Interviewer: The target is the ribonuclease P protein component from an Oscillospiraceae bacterium: MKRYISIKENKDFKRLYFRGKSFVDPCFVMYVAKGKKGKTRIGITAGKKIGCAVCRNRAKRLIRAAFSSLANRITPGYDFIFVARIRMLEKKSYTIAEGMEKHLRAAGVWCEIPSD

The starting binder is a nanobody: DVQLVESGGGLVQPGGSLRLSCAASGFTLSDYGMSWFRQAPGKEREFIGAIIPYRDLTYYADSEKGRFTISRDNSKNTLYLQMNSLRPEDTAVYYCAAGEDYVSRKASEWDYWGQGTLVTVSS

Where do they meet?

Designer: The binder's CDR2 and CDR3 loops cover an aromatic patch of target residues Phe13, Tyr17, Phe18 and Tyr31, bordered by the target's positively charged Lys14, Lys49 and Arg85. All structures and binding changes here are computed, not measured.

Interviewer: Would p.Glu109Arg bind better or worse than the start?

Designer: This CDR3 glutamate has no steady target contact. The variant is predicted to bind better and becomes the working design. Arginine hydrogen-bonds to target Ser22, probably adding an anchor, while binder Glu100 trades its salt bridge with target Lys49 for a backbone hydrogen bond.

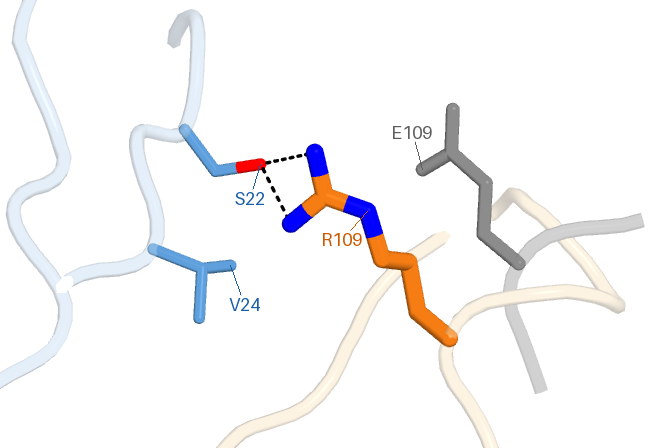
Substitution p.Glu109Arg, with the old side chain gray, the new one orange, and target Ser22 and Val24 blue. Dashes in these pictures mark polar contacts in a single prediction; the discussion ignores those that don't recur across predictions.

Interviewer: Does p.Leu57Tyr sacrifice binding strength?

Designer: This CDR2 leucine rests against target Asn10 and Lys14. Predicted strength falls, so leucine stays. Tyrosine adds a hydrogen bond to Asn10, but its bulk may displace the loop: binder Thr58 loses its backbone bond to Lys14, and binder Tyr54 leaves target Thr45.

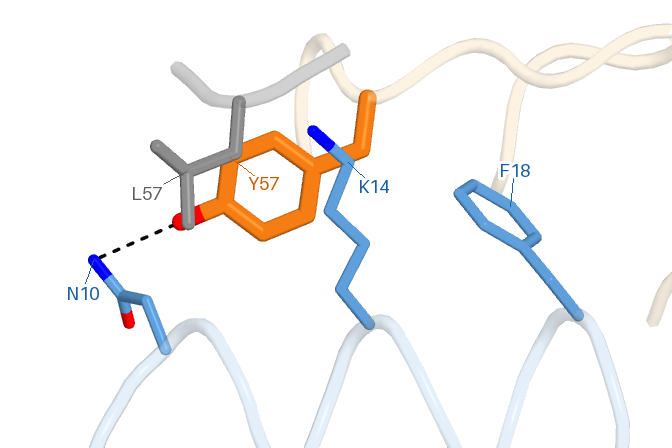
Substitution p.Leu57Tyr beside target Asn10, Lys14 and Phe18.

Interviewer: Would p.Arg55Tyr mature affinity?

Designer: This CDR2 arginine hydrogen-bonds to target Asn10 and leans on Phe13. Modelled affinity erodes. Tyrosine keeps only the Phe13 contact, suggesting that the hydrogen bond matters.

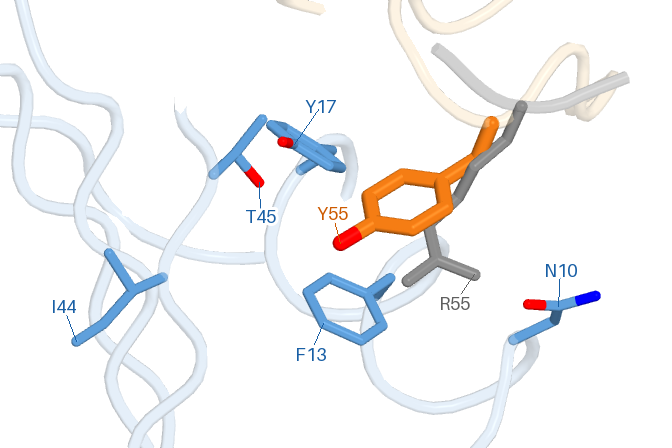
Substitution p.Arg55Tyr near target Asn10 and Phe13.

Interviewer: Is p.Tyr54Leu better or worse than the working design?

Designer: This CDR2 tyrosine lies against target Thr45 and Gly47. Predicted binding is about the same, and tyrosine stays. Leucine keeps just the Thr45 contact, so the ring seems dispensable.

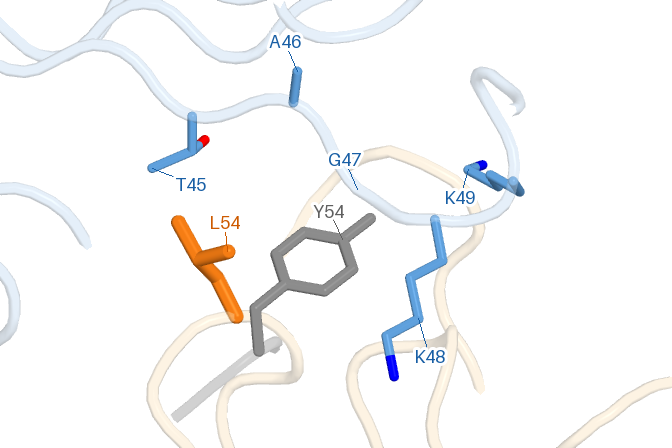
Substitution p.Tyr54Leu near target Thr45 and Gly47.

Interviewer: Do p.Ala50Tyr and p.Tyr54Thr together cost strength?

Designer: In CDR2, Ala50 touches target Phe18, while Tyr54 meets target Thr45 and Gly47. The predicted loss is large. The variant cannot be placed reliably, so contacts cannot show which substitution is responsible.

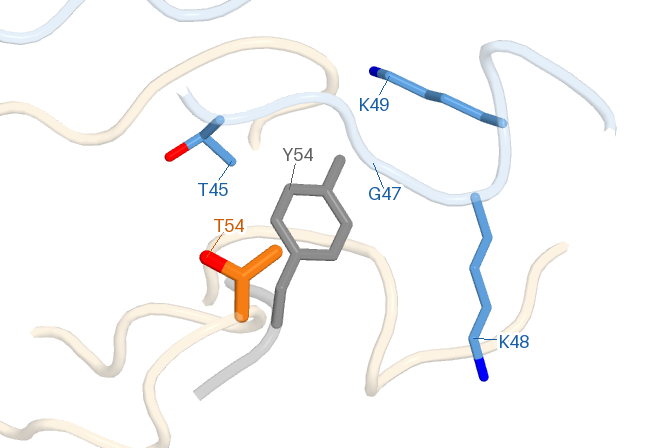
Substitution p.Tyr54Thr with target Thr45 and Gly47.

Interviewer: Would p.Val103Leu count as affinity-maturing?

Designer: This CDR3 valine nestles against target Tyr17 and Phe18, its backbone hydrogen-bonding to target Tyr31. Expected affinity drops sharply. No dependable pose emerges; perhaps the longer leucine cannot fit where compact valine does.

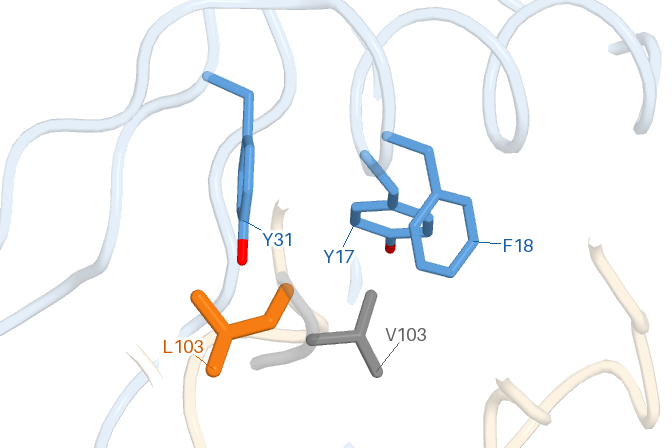
Substitution p.Val103Leu among target Tyr17, Phe18 and Tyr31.

Interviewer: Would p.Tyr102Leu bind better or worse?

Designer: This CDR3 tyrosine spans target Val24, Val29 and Tyr31. Predicted binding is better, and leucine joins the working design. It retains only the Tyr31 contact, so contacts alone do not explain the gain.

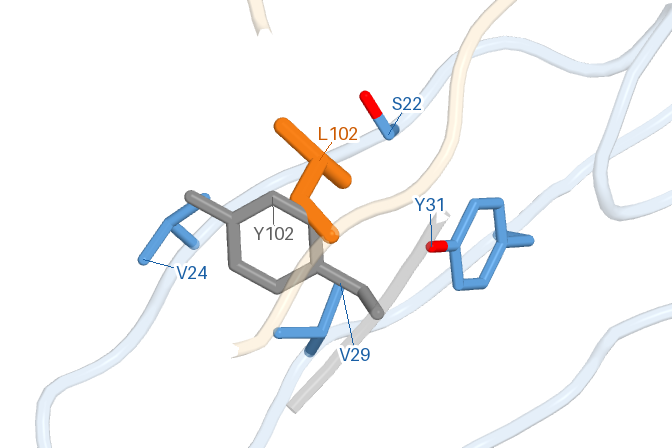
Substitution p.Tyr102Leu beside target Val24, Val29 and Tyr31.

Interviewer: Does pairing p.Ile52Ser with p.Asp101Gly sacrifice strength?

Designer: Ile52 in CDR2 contacts target Lys14, Tyr17 and Phe18; Asp101 in CDR3 forms salt bridges with target Lys49 and Arg85. Computed strength falls, and the pair is set aside. Serine reaches only Tyr17, and glycine replaces the bridges with a backbone hydrogen bond to target Tyr31. Other binder contacts with target Phe18 and Arg19 disappear too, and the losses apparently outweigh new packing elsewhere.

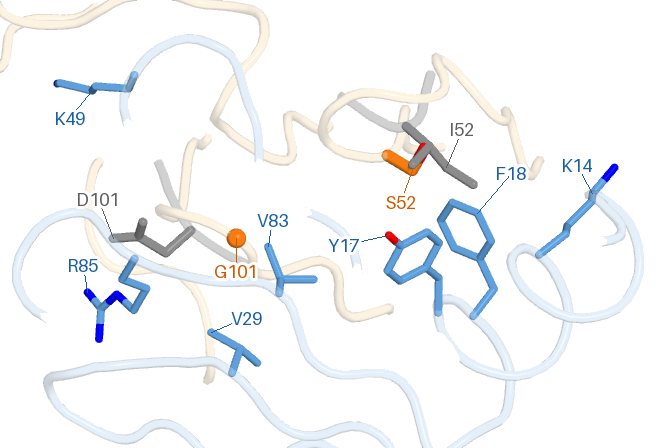
Substitutions p.Ile52Ser and p.Asp101Gly with target Tyr17, Phe18, Lys49 and Arg85.

Interviewer: Would p.Ile52Met with p.Leu57Met mature affinity?

Designer: Both original residues touch target Lys14, with isoleucine also meeting target Tyr17 and Phe18, and leucine Asn10. Predicted affinity erodes badly. Binder Met52 loses Lys14, while Met57 adds target Phe13 and Tyr17. The contacts hardly explain such a drop, though ordering flexible methionines may be costly.

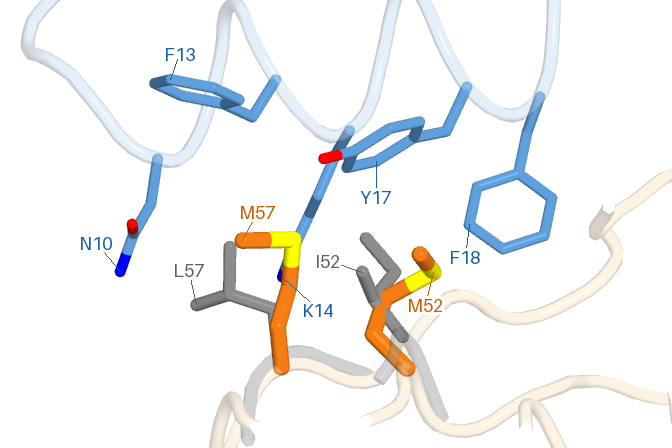
Substitutions p.Ile52Met and p.Leu57Met near target Phe13, Lys14 and Tyr17.

Interviewer: Is p.Asp101Phe with p.Arg109Thr better or worse?

Designer: The aspartate pairs with target Lys49 and Arg85, and the arginine bonds to target Ser22. Modelled binding is far worse. Phenylalanine lies against target Val29 and Arg85, while threonine finds no steady partner. Losing both polar anchors is the likely cause.

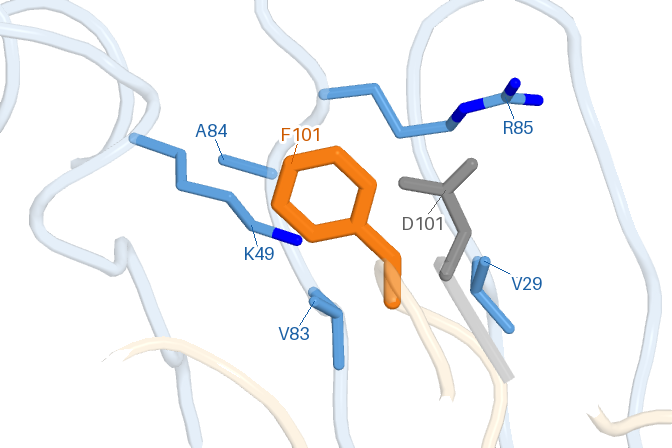
Substitution p.Asp101Phe beside target Val29, Lys49 and Arg85.

Interviewer: Do p.Asp31Thr and p.Tyr54Asp give up strength?

Designer: Asp31 in CDR1 grazes target Lys48 and Lys49; binder Tyr54 covers target Thr45 and Gly47. Predicted strength improves, and both substitutions are kept. Threonine grazes the same lysines, and aspartate merely brushes target Thr45, Ala46 and Gly47. Contacts offer little explanation, though the relocated negative charge may suit this basic surface.

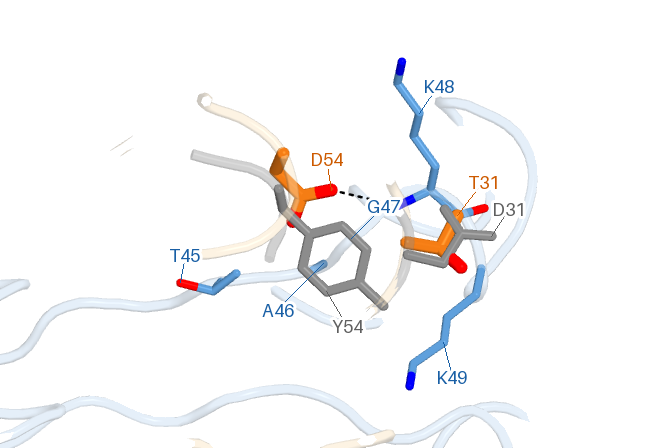
Substitutions p.Asp31Thr and p.Tyr54Asp along target Thr45 through Lys49.

Interviewer: Are p.Thr58Trp and p.Tyr59Trp together affinity-maturing?

Designer: In CDR2, Thr58 makes a backbone hydrogen bond to target Lys14, while Tyr59 touches target Phe18 and hydrogen-bonds to Arg19. Expected affinity falls steeply. The backbone bond survives, and binder Trp59 meets Lys14 and Phe18 but loses the Arg19 bond. That loss or the combined bulk may be responsible.

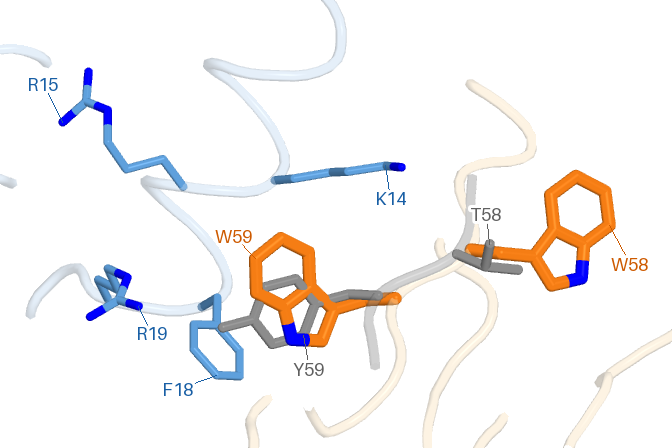
Substitutions p.Thr58Trp and p.Tyr59Trp near target Lys14, Phe18 and Arg19.

Interviewer: Would p.Asp54Leu with p.Thr58Tyr bind better or worse?

Designer: The aspartate skims target Thr45 through Gly47, and the threonine's backbone bonds to target Lys14. Predicted binding is worse. Leucine sits more firmly on that stretch, and tyrosine preserves the bond. The cost could lie in the lost charge or in bulk at binder position 58.

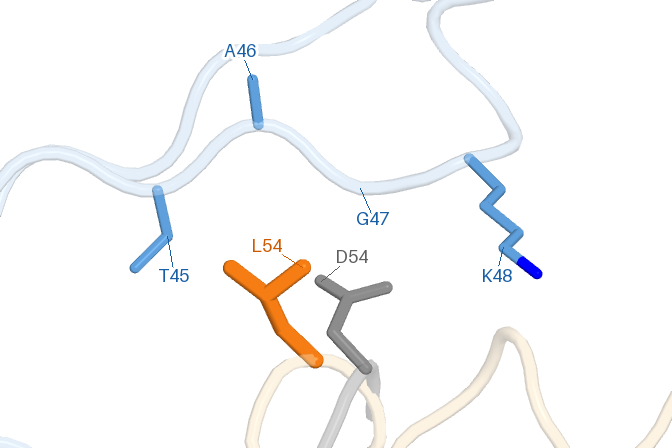
Substitution p.Asp54Leu beside target Thr45, Ala46 and Gly47.

Interviewer: On the current working design, do p.Ile52Ser and p.Asp101Gly sacrifice strength?

Designer: Here the isoleucine contacts target Tyr17 and Phe18, and the aspartate still bridges target Lys49 and Arg85. Computed strength improves, so both substitutions carry forward. The pose shifts: serine keeps both aromatic contacts, and glycine's backbone bonds to target Tyr31. Binder Thr31, Pro53 and Leu57 gain target Gly47, Tyr17 and Phe13 respectively, although some contacts with target Phe18 and Arg19 vanish. Only binder Thr31 and Asp54 distinguish this design from the earlier attempt, so one or both presumably enable the new fit.

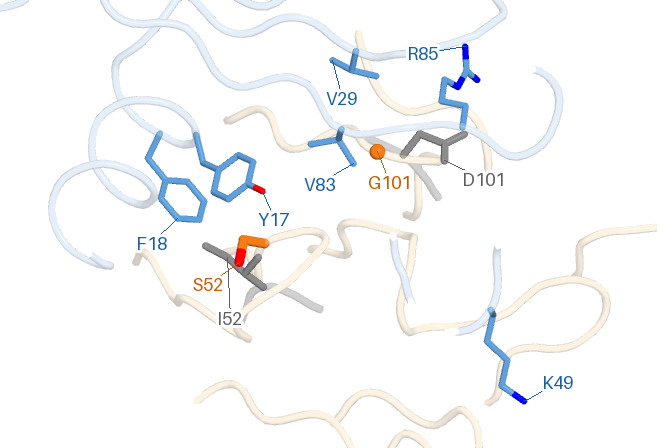
Substitutions p.Ile52Ser and p.Asp101Gly among target Tyr17, Phe18, Lys49 and Arg85.

Interviewer: Would p.Ser52Lys mature affinity?

Designer: The serine sits against target Tyr17 and Phe18. Predicted affinity erodes severely. The binder's placement becomes uncertain, but a long, positive side chain plausibly suits neither those rings nor nearby target Lys14.

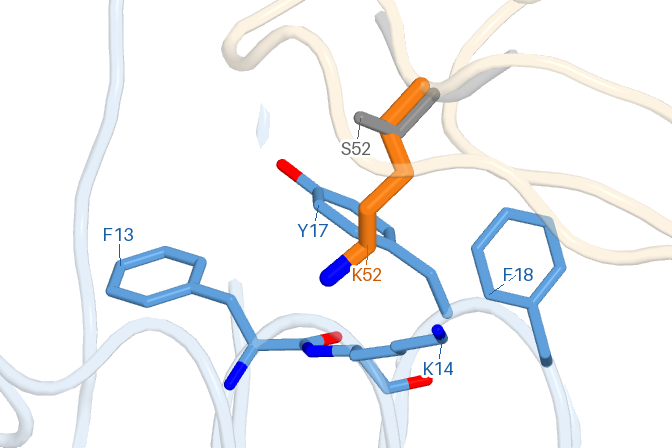
Substitution p.Ser52Lys, overlaid on the earlier design's pose, with target Lys14, Tyr17 and Phe18.

Interviewer: Is p.Gly101Leu with p.Arg105Phe better or worse?

Designer: In CDR3, the glycine's backbone bonds to target Tyr31, and the arginine just brushes target Phe18. Modelled binding is far worse. Leucine reaches target Val24 and Val29 but loses the bond, while phenylalanine remains peripheral. Binder Ser52 and Pro53 lose aromatic contacts, suggesting a disturbance that spreads to CDR2, though neither substitution can be singled out.

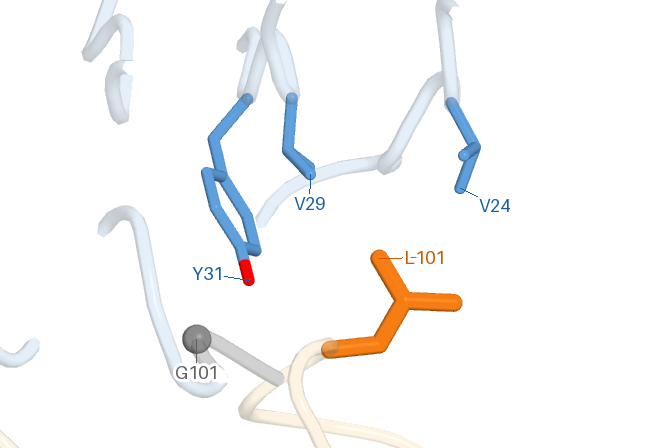
Substitution p.Gly101Leu, with the old binder overlaid on the new pose, near target Val24, Val29 and Tyr31.

Interviewer: Which design comes out best overall?

Designer: The one carrying p.Asp31Thr, p.Ile52Ser, p.Tyr54Asp, p.Asp101Gly, p.Tyr102Leu and p.Glu109Arg. It has a confidently modelled interface and is predicted to bind far better than the start: DVQLVESGGGLVQPGGSLRLSCAASGFTLSTYGMSWFRQAPGKEREFIGAISPDRDLTYYADSEKGRFTISRDNSKNTLYLQMNSLRPEDTAVYYCAAGEGLVSRKASRWDYWGQGTLVTVSS

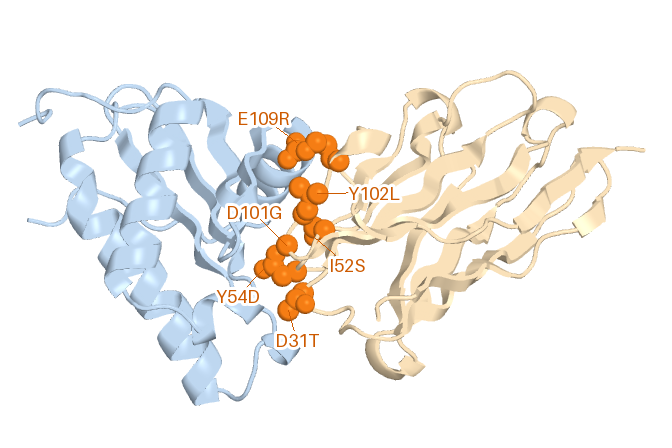
The final complex, with the target pale blue, the binder pale orange and the substituted side chains as orange spheres.

Interviewer: What does this target want from a binder?

Designer: The predictions favor a close fit over its aromatic patch, supplied by binder Ser52, Pro53, Leu57, Tyr59 and Val103. Around that, they favor polar anchors: binder Arg55 to target Asn10, Asp54 to target Thr45, Glu100 to target Arg85, and Arg109 to target Ser22. Backbone hydrogen bonds join binder Thr58 to target Lys14, and binder Gly101 and Val103 to target Tyr31.

On the binder, they prefer leucine to tyrosine at 102, and favor serine at 52 with glycine at 101 only once Thr31 and Asp54 are present. They disfavor tyrosine at 55 or 57, lysine at 52, leucine at 103, and the tested combinations that add bulk at 50, 58, 59 or 101. Extra hydrophobic contact alone is a poor guide on this surface, especially when it costs a polar anchor.